A binder for this bacterial alpha/beta hydrolase must cover a greasy patch of helix and strand, satisfy the backbone amides and carbonyls along a strand edge, and accommodate the charged residues around them. The changes in binding described here, like the structures, come from computation and not from measurement.

Target sequence: MKTVSYLNTYGIEIAANLYFPAGFDELKSYSAIVVAHPNGGVKEQVSGLFAQKLAEAGHVTLAFDAAYQAASKGEPRQTDRPANRVEDIRAGIDFLLTVKGVDAKRIGALGICGGGGYTIEVSKSDKRIKAVATISAFNTGRVRRNGFKDSQVDSILDRFN

Starting binder: NEEELEALKKFQEEVQDATTAFLTKMLDMVETEDEPFSFSLIIEVAPFVALVNFAFFPDDDDN

The predicted pose of the binder on its target:
């Protein structure tokens, strides 16, 4: 794992962790996956876990902190706008394409909970993304007890940490 | 609420393991498939449920 930084489209410094498969050789060709964290998450939590697991499976992976949050720059702090989250995913792909060994024809994206929506949205406009995955979690017991409104309680996946 | 906490811990472990295995298998299929595909995985440890979706969009070939 390597800690890296790069600028997003708005010139904001993004903090990220770049993971390599075992026996990584920059003269070989690899698929690459950008991983978007849940709303309120950080790259060291569930997105970093899956980035690491997928790297162990032979992929180059990137888990980043959204602009205005955690270790990434941007003011005011903790701004969470949909357009910014989409652009951060795009910028992560831009960065992955600068990594020697990454195959531009084999880029994927994984979005977790709230990160899933932004990942799907960017995949509609960014044709560099060839594979898209999402992970969503629910508490069905809350539907039975509290009605439909509570069945979509946020951050169930955040408790994985 | 000890039962719910135990179920949450088991759910988190199952999601980590099953999702990793599923995504690995899907990414292996990408290496051999020429056509778009999608698959879903549902993981349940009551009362918690996870849904994992995967979709592949190969490049258009403009011969």
């Amino acid at each position: 794992m390597k800690t890296v930084s790069y600028l997003n489209t708005y010139g904001i410094e993004i903090a990220a962790n770049l993971y390599f498969p075992a026996g990584f050789d920059e003269l070989k060709s690899y698929s690459a996956i950008v991983v978007a964290h849940p709303n309120g998450g950080v790259k060291e939590q569930v997105s970093g876990l899956f980035a690491q697991k997928l790297a162990e499976a032979g992929h180059v992976t990137l888990a980043f902190d959204a602009a205005y949050q955690a270790a990434s720059k941007g003011e005011p702090r903790q701004t969470d706008r949909p357009a910014n989250r989409v652009e951060d995913i795009r910028a992560g792909i831009d960065f992955l394409l600068t990594v020697k060994g990454v195959d531009a024809k084999r880029i994927g994206a994984l979005g977790i909970c709230g990160g899933g929506g932004y990942t799907i949205e960017v995949s509609k406009s960014d044709k560099r993304i060839k594979a898209v995955a999402t992970i969503s979690a629910f508490n069905t017991g809350r539907v039975r007890r509290n009605g439909f409104k509570d069945s979509q309680v946020d951050s169930i996946l955040d408790r994985f940490n | 609420n000890e039962e719910e906490l135990e179920a949450l811990k088991k759910f988190q472990e199952e999601v980590q393991d099953a999702t990793t295995a599923f995504l690995t298998k899907m990414l292996d299929m990408v290496e051999t498939e020429d056509e778009p595909f999608s698959f879903s995985l549902i993981i349940e440890v009551a009362p918690f449920v996870a849904l994992v979706n995967f979709a592949f969009f190969p490049d258009d070939d403009d011969n």

The starting design lays its first helix across the patch and pairs a strand with target residues 130 to 140. It serves as the initial running best.

Leu8Asp/Asn53Leu/Phe57Lys changes a helix residue resting on target Arg159 and two residues whose backbones bond to target Thr134 and Lys130; Phe57 also touches target Val132. Set against the running best, this variant is predicted to be a far weaker binder. No reliable pose emerges. Charging two hydrophobic positions may be costly, but the mutations cannot be separated.

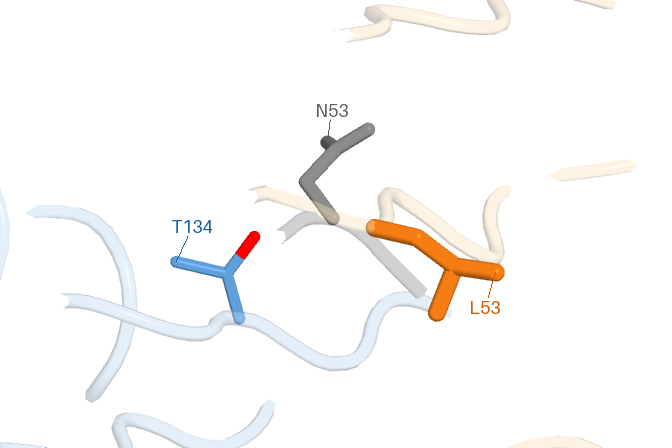
Asn53Leu near target Thr134, overlaid on the earlier pose, with the old side chain gray, the new one orange and target residues blue. Here and below, any dashes link polar atoms that lie close in one sampled model; the discussion ignores those that don't recur across predictions.

In Glu4Asp/Thr24Ile/Phe48Asn, the original Glu4 and Thr24 only graze target Asn139 and Ala57, respectively, while Phe48 lies against Asn139. Taken as a set, the mutations appear to strongly disfavor predicted binding. The complex is again too uncertain to read; loss of the aromatic ring is one possible cause.

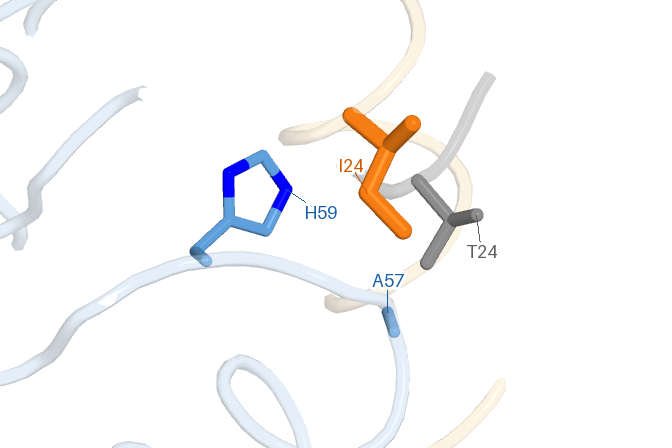
Thr24Ile with target Ala57 and His59.

Leu8Tyr replaces the helix leucine that contacts target Arg159. It would seem that this leaves predicted affinity lower. The tyrosine meets target Ile156 instead, and binder Gln12 loses its hydrogen bond to the Arg159 backbone. The larger ring may fit this end of the helix less comfortably.

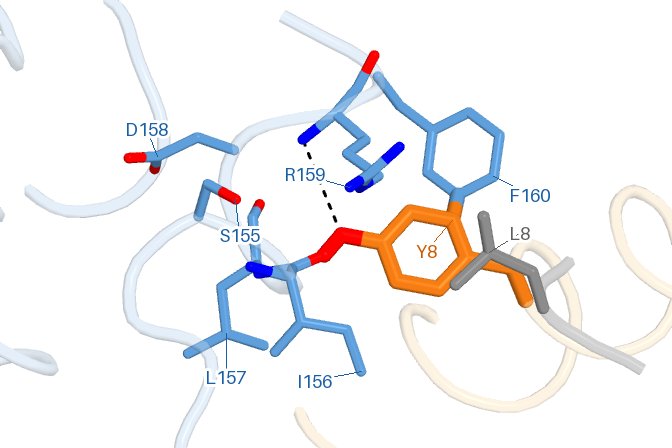
Leu8Tyr with target residues Ser155 through Phe160.

Leu8Ala/Leu23Ala/Leu27Phe alters three helix leucines: Leu8 on target Arg159, Leu23 on target Leu54 and Leu110, and Leu27 on target His59. Computed affinity, with the running best as reference, decreases. Ala8 touches target Phe160, and Phe27 spreads over a broad surface including target Ile33, Ile107 and Ala131, but Ala23 hardly reaches its neighbors. Perhaps the phenylalanine cannot repay the packing surrendered by the shortened side chains.

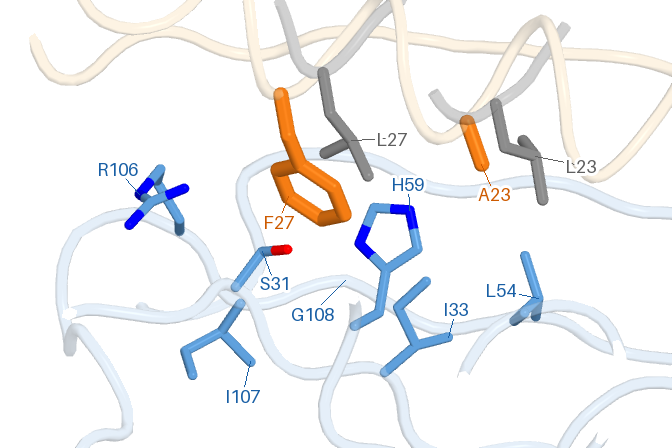
Leu27Phe and Leu23Ala near target Ile33, Leu54 and His59, with the old binder overlaid on the new pose.

Asn53Asp puts a charge on the strand residue whose backbone pairs with target Thr134. The variant is a stronger binder in the prediction and becomes the running best. The pairing persists, binder Leu23 gains target Ala131 and Val132, and binder Val30 reaches target Arg106, although Gln12 in the binder loses its bond to target Arg159. A subtle reseating of the helix may help; the aspartate's own contacts do not explain the gain.

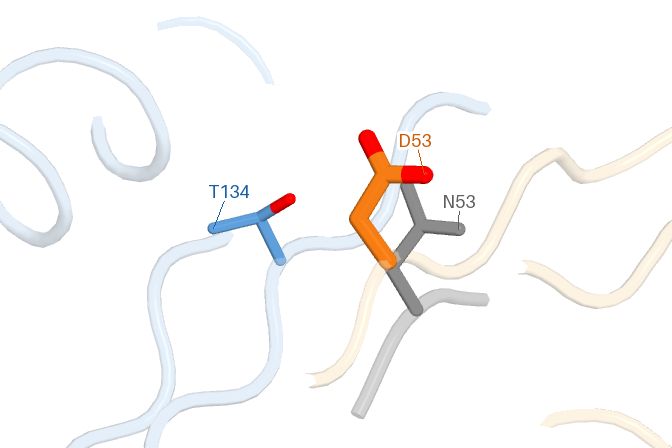
Asn53Asp beside target Thr134.

Glu31Trp replaces a loop carboxylate that began in a salt bridge with target Arg106 and now sits near the like charge of target Asp103. Taken on its own, it appears to strongly disfavor computed binding. The indole lies on Arg106, and binder Asp28 forms a salt bridge with that arginine. These contacts look helpful and leave the loss unexplained, though a bulky aromatic may suit this charged rim poorly.

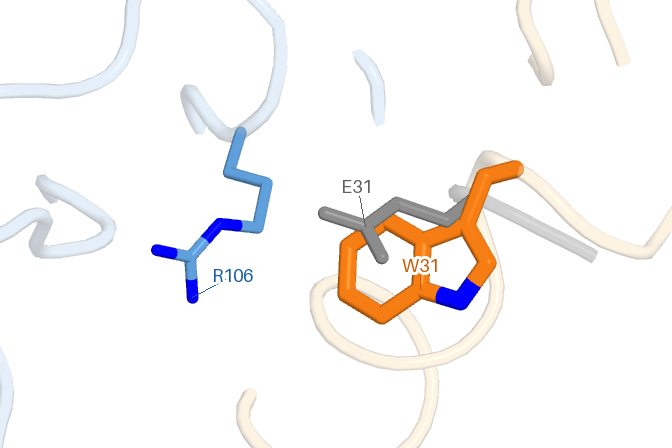
Glu31Trp beside target Arg106.

Thr19Asn/Val49Ala/Leu51Ile changes a helix residue on target Phe50 and Leu110, along with strand residues paired to target Phe138 and Ser136; Val49 also touches target Thr140. It would seem that predicted affinity stays about where it was, so the running best stands. Asn19 keeps its partners and adds target Ile135, while Ala49 and Ile51 both touch Phe138. The backbone bonds survive, which probably accounts for the tolerance.

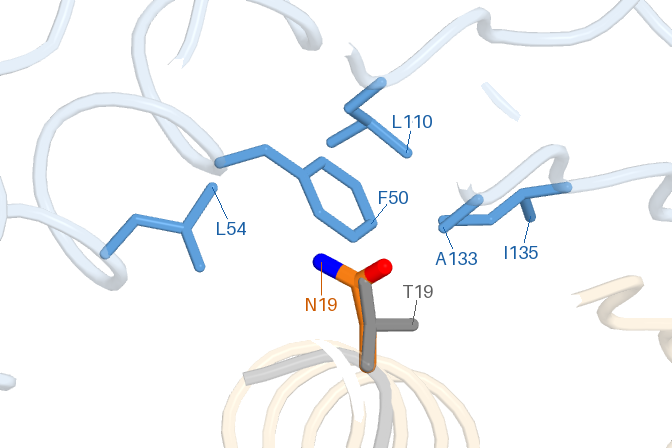
Thr19Asn among target Phe50, Leu54, Leu110, Ala133 and Ile135.

In Thr20Ile/Val52Ile/Asp59Asn, the outgoing residues contact target Leu54, touch target Ile135 and form a salt bridge with target Lys130, respectively. Modelled affinity increases, and all three mutations join Asn53Asp in the running best. Ile20 covers target Lys53 and Leu54, plausibly a good match of hydrocarbon to the leucine and the lysine's aliphatic stem. Ile52 and Asn59 make only faint contact, but binder Asp60 takes over the Lys130 bridge and binder Asn63 bonds to the target Ser123 backbone. No single mutation can be credited.

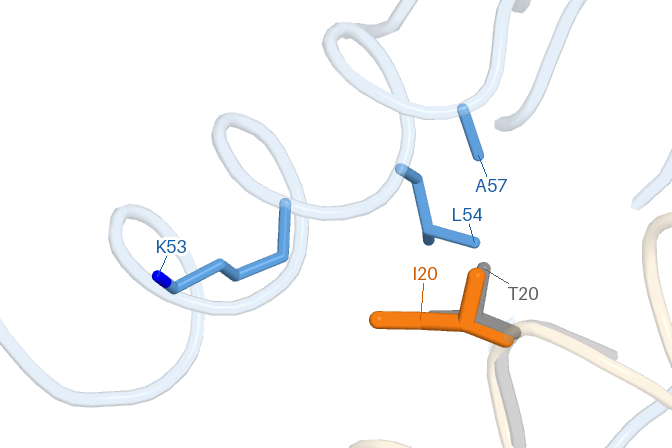
Thr20Ile with target Lys53, Leu54 and Ala57.

Pro47Met replaces the proline just ahead of the pairing strand, which rests on target Asn139 and hydrogen-bonds through its backbone to target Thr140. Against the running best, the variant is expected to be a much weaker binder. Methionine retains Asn139, but the Thr140 bonds disappear and the pose shifts. The proline ring may hold the entrance to the strand in shape.

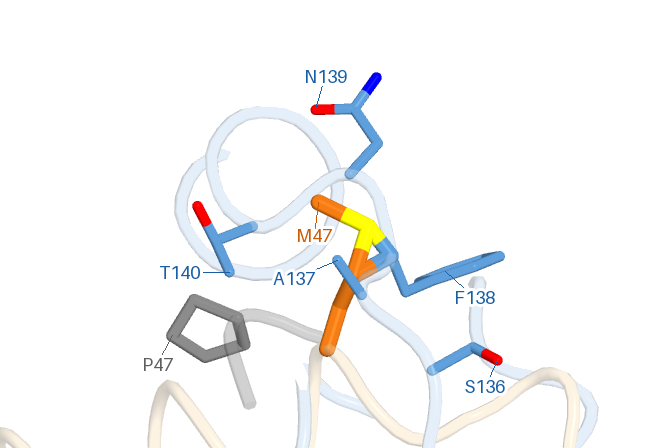
Pro47Met along target Ser136 to Thr140, with the old binder overlaid on the new pose.

Pro58Asp changes a loop proline that just brushes target Lys130. By itself, it appears to disfavor predicted binding. The aspartate finds no lasting partner. Binder Phe57 gains target Ser123 and Val132, but farther along the tail Asp60 leaves target Lys127 and Asn63 loses its bond to Ser123. The proline's rigidity probably helps to steer the tail.

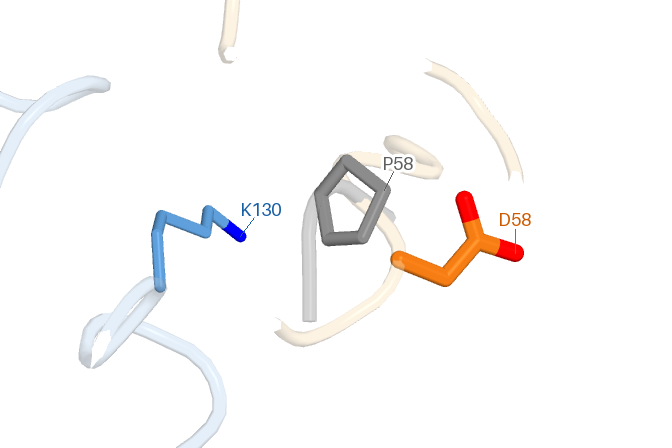
Pro58Asp near target Lys130.

Phe48Leu/Val49His/Asp53Met alters the strand where it touches target Asn139 and Thr140 and pairs with target Phe138 and Thr134. It would seem that the combination leaves computed affinity far lower. There is no dependable pose to inspect. Both variants that remove binder Phe48 end this way, though neither isolates it.

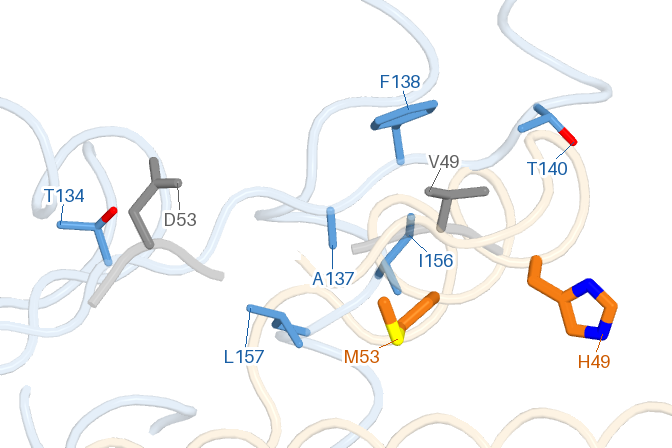
Val49His and Asp53Met near target Thr134, Phe138 and Thr140, overlaid on the earlier pose.

Gln16Glu/Val49Glu/Leu51Gln changes a helix residue on target Phe50 and the strand residues paired with target Phe138 and Ser136. Predicted affinity is roughly maintained, and the running best is unchanged. Glu16 adds a salt bridge to target Lys53, while Glu49 and Gln51 keep their backbone bonds and touch Phe138. Binder Pro47 loses its backbone pairing with target Thr140, and binder Phe48 leaves target Asn139. Gains and losses may cancel, and these contacts seem not to be indispensable.

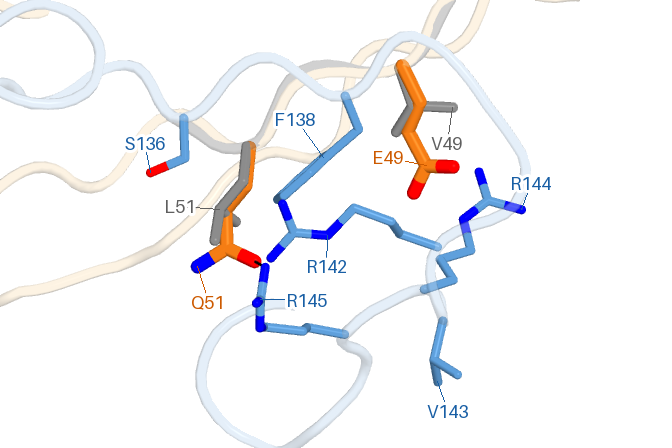
Val49Glu and Leu51Gln near target Ser136, Phe138 and Arg142 to Arg145, with the old binder overlaid on the new pose.

In Leu5Asp/Phe11Ile/Leu51Asn, Leu5 starts without a stable target partner, Phe11 lies on target Ala137 and Ile156, and Leu51 pairs with target Ser136. The variant is modelled as a roughly equivalent binder and is not carried forward. Neither Asp5 nor Ile11 holds a contact, while Asn51 preserves the pairing. The Phe11 ring may contribute less than its placement suggests.

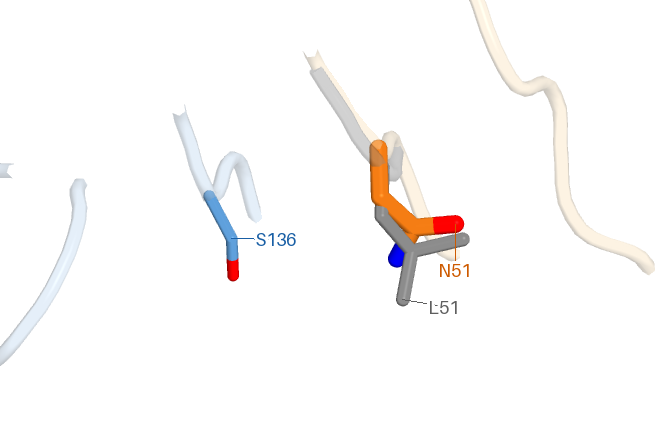
Leu51Asn beside target Ser136.

Leu51Trp enlarges the residue whose backbone bonds to target Ser136. Taken alone, it appears to be binding-neutral in the prediction, leaving the running best in place. Tryptophan keeps that bond and adds no contact. With isoleucine, glutamine and asparagine also tolerated in combinations, this position seems to work mainly through its backbone.

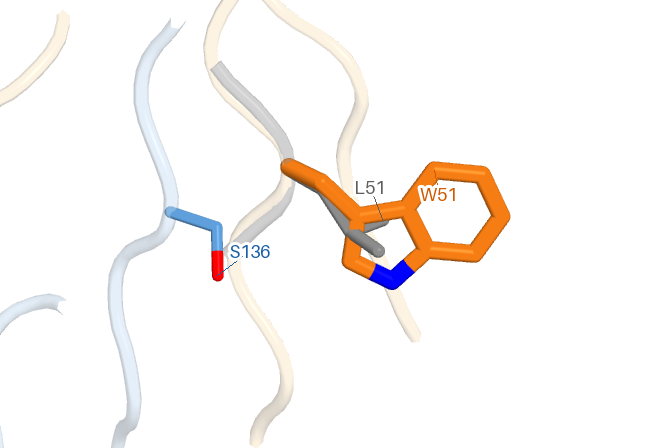
Leu51Trp beside target Ser136.

Gln16Asn/Leu23Tyr/Ala50Met changes Gln16 on target Phe50, Leu23 against target Leu54 and Ala131 to Ala133, and Ala50, which skims target Ser136 and Ala137. It would seem that expected affinity ends up far lower. Asn16 moves to target Lys53, Met50 reaches target Ile135 and Ala137, and Tyr23 hydrogen-bonds to the backbone of target Ala109, Leu110 and Ala133. Meanwhile binder Thr19 loses target Phe50 and Leu110. The added bulk may unseat the helix, although the mutations cannot be judged individually.

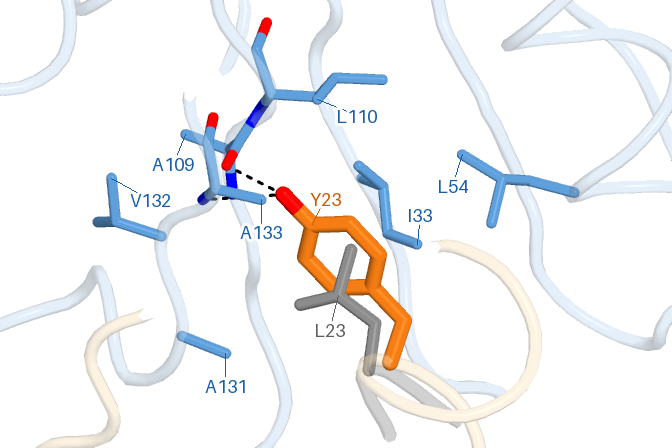
Leu23Tyr among target Ile33, Leu54, Ala109, Leu110 and Ala131 to Ala133.

Val49Ile adds a methylene to the strand residue that pairs with target Phe138 and touches both it and Thr140. Predicted affinity, relative to the running best, decreases sharply. No credible pose remains. Since alanine and the longer glutamate are tolerated here in combinations, size alone is no explanation, and the cause stays unclear.

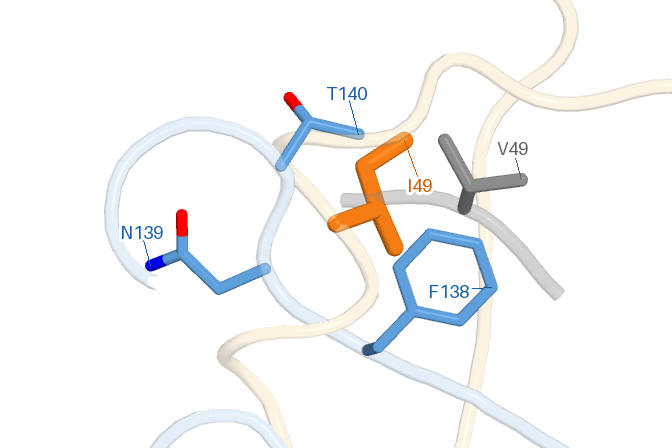
Val49Ile near target Phe138, Asn139 and Thr140, overlaid on the earlier pose.

The best design overall carries Thr20Ile/Val52Ile/Asn53Asp/Asp59Asn. It is predicted to bind far better than the start, with a confidently modelled interface.

Final binder: NEEELEALKKFQEEVQDATIAFLTKMLDMVETEDEPFSFSLIIEVAPFVALIDFAFFPNDDDN

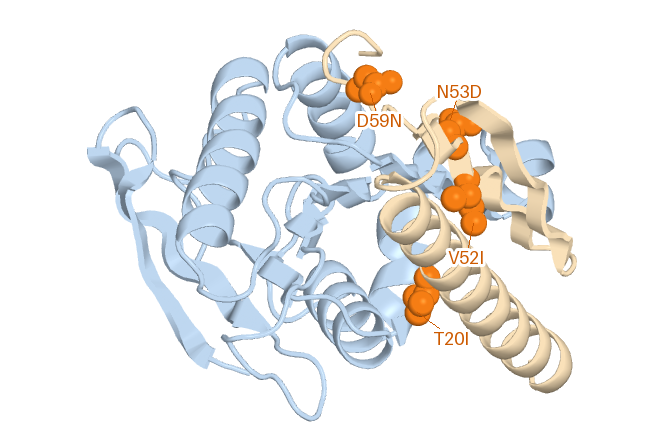
The final complex, with the target pale blue, the binder pale orange and side chains that differ from the start as orange spheres.

The predictions favor a binder that combines hydrophobic helix packing with backbone pairing along the target strand. On the binder helix, they support leucine at 8 against target Arg159 and, with evidence only from combinations, isoleucine at 20 over target Lys53 and Leu54 and leucine at 23 against target Leu54 and Ala131 to Ala133. Binder Leu27 extends this packing to target Ile33 and Ile107.

The pairing runs through binder positions 49, 51, 53, 55 and 57. Position 51 accepts varied side chains, whereas 53 prefers aspartate to asparagine. Binder Pro47 and Pro58 are worth keeping, as is Phe48 on less direct evidence, and the favored tail brings an acid to target Lys130. The predictions argue against tyrosine at binder position 8, tryptophan at 31 and isoleucine at 49, and against treating extra contacts as a sure sign of a better fit.